Q: The target is a zf-HC2 domain-containing protein from Patulibacter, or possibly one domain of it, and the design is a 64-residue minibinder.

Target sequence: MPPGSPTPRASSPRVSPPPVTSDGLRDGDPFVLATLVAAHGGDVLVYAREVAPPDEALRMAAAVFVDLRLAVLSGDDLAEDVDAALLSATRRVAARQAENPFRPGEHRRPTTRTTVCDRFPRLLTAWADHRLPRADAVRLREHVVDCPDCDALNVAFDRAETAYRDGPPAELAPEETGALVAAMALASPG

Starting design: SFLVLYYDEDVNVLIVANELRDGSWRVQVFRRIKGLTVSSKRAKSEEDAERIADEIYEEIKRSQ

Folding the sequences together gives this model.
Amino acid sequence: MPPGSPTPRASSPRVSPPPVTSDGLRDGDPFVLATLVAAHGGDVLVYAREVAPPDEALRMAAAVFVDLRLAVLSGDDLAEDVDAALLSATRRVAARQAENPFRPGEHRRPTTRTTVCDRFPRLLTAWADHRLPRADAVRLREHVVDCPDCDALNVAFDRAETAYRDGPPAELAPEETGALVAAMALASPG
Amino acid sequence: SFLVLYYDEDVNVLIVANELRDGSWRVQVFRRIKGLTVSSKRAKSEEDAERIADEIYEEIKRSQ
């Protein structure tokens, strides 16, 4: 280290960074929440951008972090892997968004679509989570062949999964980072 | 890549850095004074992000 240099982080007397833990999430520790959002918010936002309208993507991303914290508040553990828990939360929220797209003044109306269409987003995310029985996976694949609307959803979710895993994260502005942390901090059961 | 560069409860600061799509880096500074505040600064590389974080951390410590 050159003379007069600031203290390096790796050799600093400051100890380990705050881990993202179930306890930290449950307690709403501001630095635990900030670490989680800083580490993963860009990935969640790129997923959201593939499955939600552009003007709703940040709101969907906030819902993901809220969903994760609510799961921990209700007694769930992070199951040894924050990354897996966050991706599952992302999938749940994306499925809910796809089933109930909402814009001011617009209501989704019932259609003549099959029962499979109504559940398709949940089935697709269950499949991605490796929770879908083989028989249901076969039905899902068959349905995609015959239903253009559900095929479009399948394409969108496939792109979202790819963007999340393999693409660059979105760059969050400080205001966006703060909004996600604030939303998560204010999460309350009921 | 994502790094936690400083975490210091005595001065209520968290400084992190992550690599961006174009290979540049971003340093984010979280302060807990009367609530959580967030600021950020662009860096050209991981080494530059570390230098920027060092400077910010030392200035925060001096202001205590």
């Amino acid at each position: 280290m050159p003379p007069g240099s600031p203290t390096p982080r790796a050799s600093s007397p400051r100890v380990s960074p705050p881990p993202v833990t179930s306890d930290g999430l449950r307690d709403g520790d501001p630095f635990v929440l900030a670490t989680l959002v800083a580490a993963h918010g860009g990935d969640v936002l790129v997923y959201a951008r593939e499955v939600a309208p552009p003007d709703e993507a940040l709101r969907m991303a906030a819902a993901v972090f809220v969903d994760l914290r609510l799961a921990v508040l209700s007694g769930d553990d992070l199951a040894e892997d924050v990354d897996a828990a966050l991706l599952s939360a992302t999938r749940r929220v994306a499925a809910r968004q796809a089933e109930n797209p909402f814009r001011p003044g617009e209501h989704r109306r019932p259609t003549t679509r099959t029962t499979v269409c109504d559940r398709f987003p949940r089935l697709l995310t269950a499949w991605a989570d490796h929770r879908l029985p083989r028989a249901d996976a076969v039905r899902l694949r068959e349905h995609v062949v015959d239903c253009p609307d559900c095929d479009a959803l399948n394409v969108a979710f496939d792109r979202a999964e790819t963007a999340y895993r393999d693409g660059p994260p979105a760059e969050l502005a400080p205001e966006e980072t703060g909004a996600l942390v604030a939303a998560m901090a204010l999460a309350s059961p009921g | 890549s994502f790094l936690v560069l400083y975490y210091d409860e005595d001065v209520n600061v968290l400084i992190v850095a992550n690599e961006l799509r174009d290979g540049s880096w971003r340093v984010q500074v979280f302060r807990r004074i009367k609530g959580l505040t967030v600021s950020s600064k662009r860096a050209k590389s991981e080494e530059d992000a570390e230098r920027i974080a060092d400077e910010i951390y030392e200035e925060i410590k001096r202001s205590q």

Where do they meet?

A: The binder's four-stranded sheet covers target helices carrying Phe31, Ala34, Ala38, Thr177 and Val181. Proline-rich loops and the acidic Asp29 and Glu171 flank this largely nonpolar site. All structures and outcomes here are computed, so experiments could disagree.

Q: Edits refer to the binder. What do Arg21Tyr and Arg32Lys do in trial 1?

A: Predicted affinity rises, making this the best design so far. Loop residue Arg21 lay against the target's Pro168; tyrosine extends that contact to Gly167 and Pro169 and hydrogen-bonds to Gly167's backbone. Lys32, on strand 3, keeps arginine's contacts with target Pro30 and Phe31. An aromatic ring plausibly suits the prolines, but neither edit is isolated.

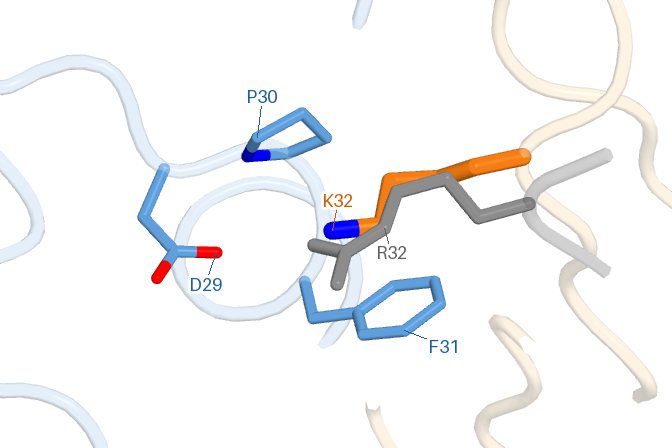
Arg32Lys near target Asp29, Pro30 and Phe31, with the old side chain gray, the new one orange and target residues blue. Only one of the repeated predictions is pictured each time, with dashes for its possible hydrogen bonds; the discussion ignores those that don't recur across predictions.

Q: Trial 2 adds Tyr6Gln, Arg26Lys and Gln28Tyr. What happens?

A: The binder is more likely to bind, by the model, and becomes the best design so far. On strand 3, Lys26 keeps arginine's hydrogen bond to the target's Leu172 backbone and forms a salt bridge with Glu171. Gln28 only brushed the target, whereas tyrosine also bonds to that backbone. Position 6 gives up a marginal contact. The pose shifts, bringing binder Asn18 to Ala38 and Ser40 to Pro174, so credit cannot be assigned.

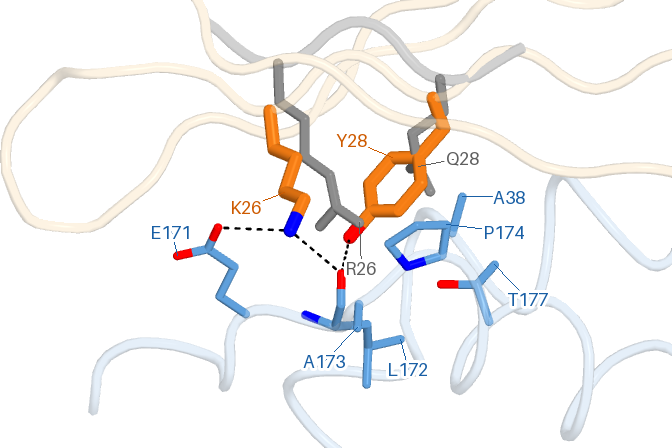
Arg26Lys and Gln28Tyr with target Glu171, Leu172 and Thr177.

Q: And Gln6Leu, Glu9Ala and Lys26Glu in trial 3?

A: Predicted affinity falls. Leu6 reaches the target's Arg14, while Ala9 escapes Asp29's like charge but loses Phe31. Glu26 forfeits lysine's bonds to Glu171 and Leu172, probably because one acid repels another.

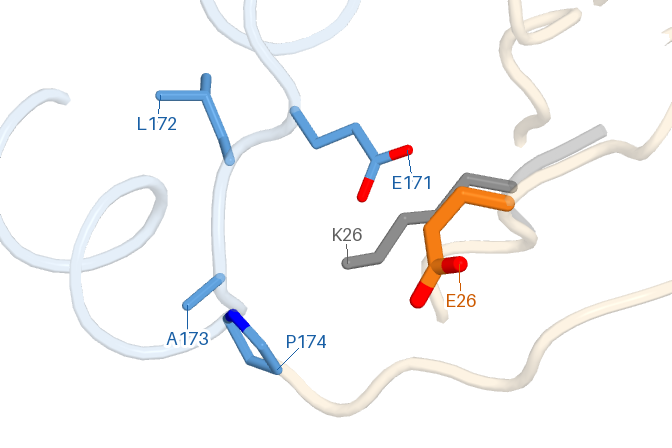
Lys26Glu beside target Glu171 and Leu172.

Q: What comes of trial 4, with Tyr7Phe, Leu14Val and Leu36Ala?

A: Predicted affinity falls sharply, and the model cannot place the binder reliably. All three original strand residues touched the target's Phe31, with Tyr7 also meeting Pro18 and Leu36 meeting Val181. Shortening both leucines may leave gaps around that ring.

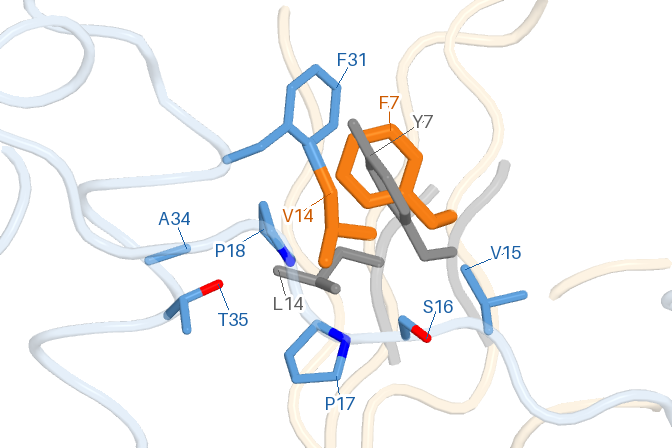
Tyr7Phe and Leu14Val around target Pro18, Phe31 and Ala34.

Q: Trial 5 brings Asn12Glu, Asn18Asp and Val38Ile. How does it fare?

A: By the model, it is far less likely to bind. On strand 2, Asp18 loses asparagine's hydrogen bond to the target's Ala38 backbone, and Glu12 still just grazes Phe31. Ile38 keeps valine's contacts with Pro174 and Thr177. New negative charges beside a nonpolar surface may be costly, though the contacts change little for so large a drop.

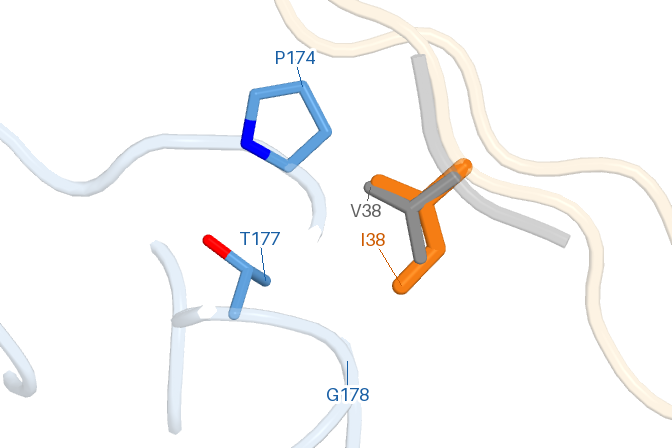
Val38Ile with target Pro174, Thr177 and Gly178.

Q: What about Val4Met, Leu5Asp and Gln6Leu in trial 6?

A: There is a steep fall in predicted affinity. Met4 loses valine's contact with the target's Pro17, which Asp5 now meets, and Leu6 skims Pro13. The pose shifts, and although binder Leu3 reaches Ala39, Phe2 leaves Thr35, Ala38 and Ala39. These edits seem to dislodge strand 1.

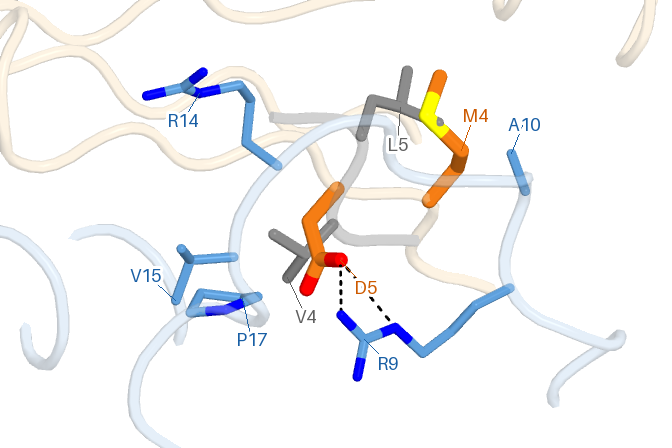
Leu5Asp and Val4Met near target Arg14, Val15 and Pro17.

Q: How does trial 7 go, with Phe2Leu, Tyr7Phe and Val38Leu?

A: The model makes binding much less likely and finds no dependable arrangement. Leucine may cover the target's Thr35, Ala38 and Ala39 less well than Phe2 did, or fit Val38's place against Pro174 poorly. Tyr7Phe removes a hydroxyl and features in both this large drop and trial 4's, but is never tested alone.

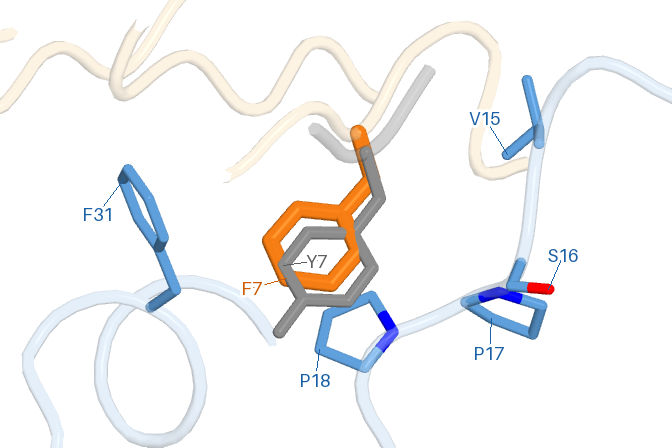
Tyr7Phe beside target Pro17, Pro18 and Phe31.

Q: Trial 8 makes Tyr21Arg, Tyr28Glu and Arg42Lys. What is the result?

A: Predicted affinity holds about level, and the edits are not kept. Arg21 still meets the target's Pro168, and Glu28 hydrogen-bonds to Thr177 instead of Leu172. Binder positions 42 and 26 both lose salt bridges to Glu171, and Ser40 leaves Pro174. Neither those bridges nor the two tyrosines appear essential.

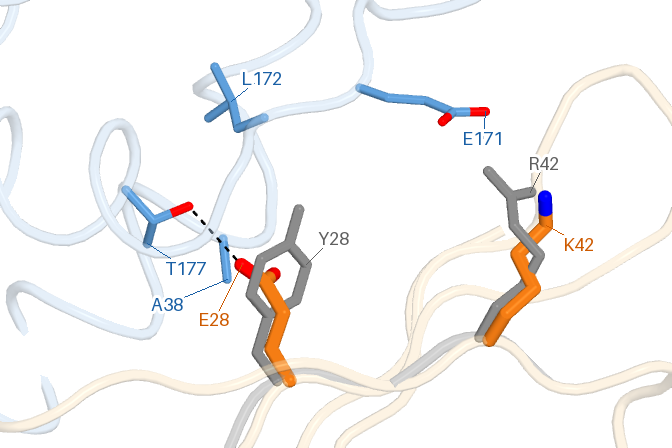
Tyr28Glu and Arg42Lys with target Glu171, Leu172 and Thr177.

Q: What follows from Phe30Ile, Val38Arg and Ser39Tyr in trial 9?

A: Predicted affinity falls a long way, leaving the binder's position uncertain. Its Phe30 spanned the target's Phe31, Ala34, Ala38 and Thr177, a reach isoleucine probably lacks. On strand 4, a long charged residue replaces the compact valine against Pro174, and a bulky ring replaces a peripheral serine. Any of these could contribute.

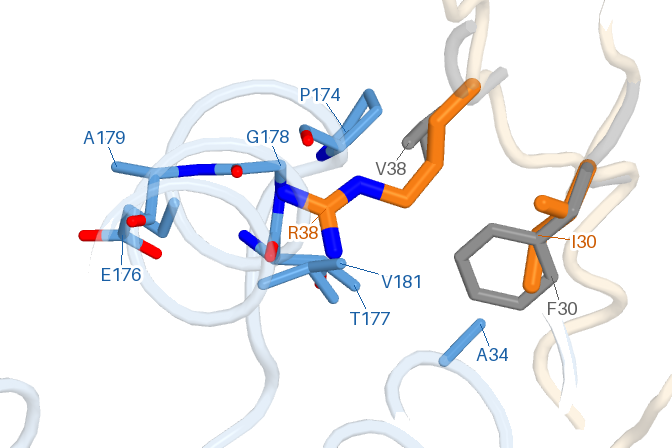
Phe30Ile and Val38Arg laid onto the earlier design's pose, near target Ala34, Pro174, Thr177 and Val181.

Q: And trial 10, Tyr28Leu with Phe30Leu?

A: It is much less likely to bind, by the model, with no trustworthy placement. Leu28 cannot make tyrosine's hydrogen bond to the target's Leu172, and Leu30 lacks phenylalanine's broad face. Since position 28 tolerated glutamate, suspicion leans toward Phe30Leu, although 28 may need a polar group.

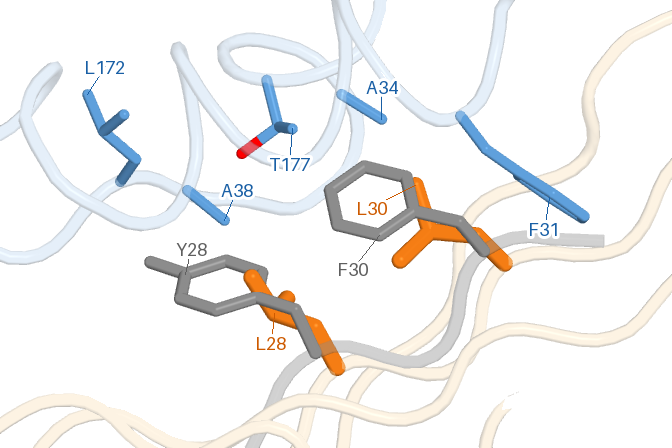
Phe30Leu and Tyr28Leu with target Phe31, Ala34, Leu172 and Thr177.

Q: Trial 11 has Gln6Tyr, Arg42Ser and Glu50Asn. What changes?

A: Predicted affinity falls. Tyr6 gains the target's Pro13, but Ser42 loses the salt bridge to Glu171, and Asn50, on the binder's helix, loses the one to Arg14. Trial 8 tolerated losing the former, so neutralizing Glu50 is a likelier cause.

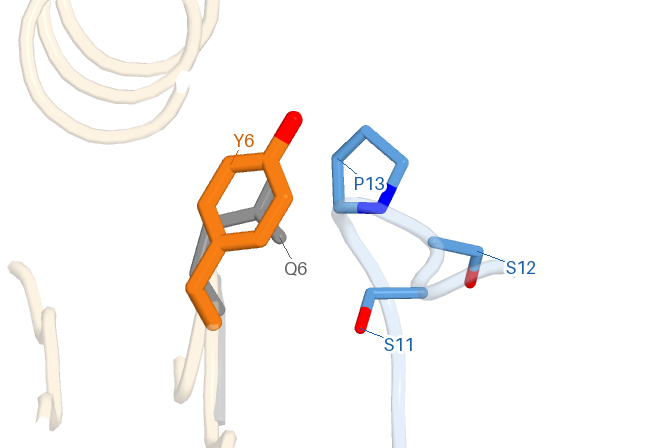
Gln6Tyr near target Ser11, Ser12 and Pro13.

Q: What do Glu9Lys and Leu14Gly do in trial 12?

A: Modelled affinity falls heavily, and no convincing complex emerges. Lysine might suit the target's Asp29 better than glutamate does. Glycine, however, removes the side chain that met Phe31 and may destabilize strand 2.

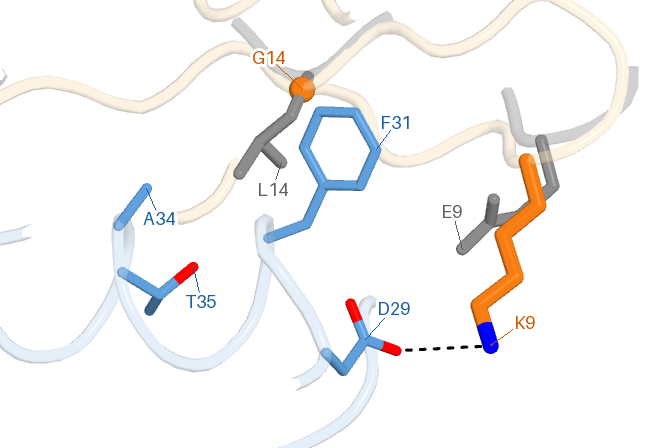
Leu14Gly and Glu9Lys around target Asp29 and Phe31.

Q: How about Phe2Tyr and Val13Met in trial 13?

A: Binding becomes less likely, by the model. Tyr2 keeps the target's Ala39 but loses Thr35 and Ala38, perhaps because its hydroxyl fits poorly there. Met13, like valine, only grazes Phe31. Binder Val16 gains contact with Ala38, while Asn18 loses its hydrogen bond.

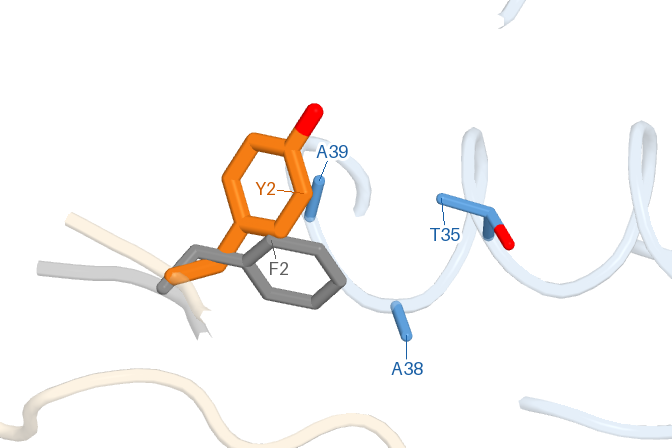
Phe2Tyr with target Thr35, Ala38 and Ala39.

Q: Trial 14 tries Asn18Val, Arg42Phe and Glu47Pro. What does the model say?

A: Predicted affinity is essentially unchanged, so the best design so far stands. Val18 drops the hydrogen bond to the target's Ala38, Phe42 drops the bridge to Glu171, and helix position 47 stays out of contact. Both bonds look dispensable, suggesting that trial 5's fall involves more than Asn18's lost bond.

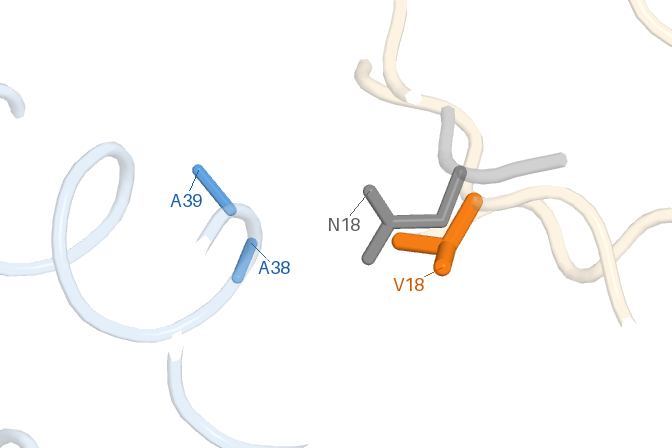
Asn18Val beside target Ala38 and Ala39.

Q: And Leu14Ile, Arg42Leu and Glu58Ile in trial 15?

A: A large fall in predicted affinity results, without a reliable binding position. Position 42 has tolerated losing its bridge, and Glu58 had no lasting target contact. Isoleucine's branching may fit the target's Phe31 worse than Leu14 does, though an effect on the binder's fold is also possible.

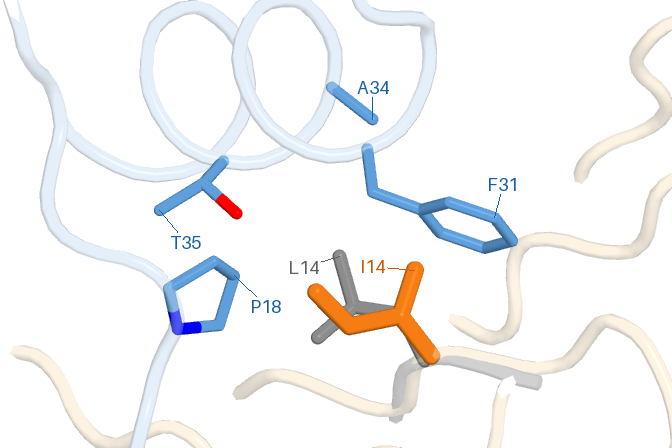
Leu14Ile with target Pro18, Phe31, Ala34 and Thr35.

Q: Which design is best overall?

A: The one from trial 2, carrying Tyr6Gln, Arg21Tyr, Arg26Lys, Gln28Tyr and Arg32Lys. Its predicted affinity exceeds the starting design's, and its interface is modelled confidently.

Final design: SFLVLQYDEDVNVLIVANELYDGSWKVYVFRKIKGLTVSSKRAKSEEDAERIADEIYEEIKRSQ

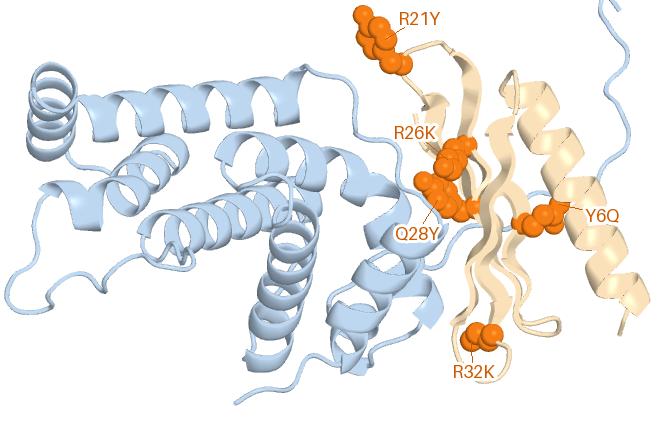
The final complex, with the target pale blue, the binder pale orange and side chains that differ from the start as orange spheres.

Q: What does this target want from a binder?

A: The predictions favor a closely fitted hydrophobic face: Phe30 across the target's helices, Tyr7, Leu14 and Leu36 around its Phe31, Phe2 over its Ala38 and Ala39, and compact valines at 4 and 38 against its prolines. At the rim, they favor a basic residue at 26 near target Glu171 and Leu172, a hydrogen-bonding residue at 28, and Glu50 opposite target Arg14. Binder positions 21 and 42 look more forgiving. Because every trial combines edits, these preferences are inferences. The predictions argue against shrinking or reshaping the hydrophobic residues, adding charge beside the nonpolar patch, and placing an acid at 26.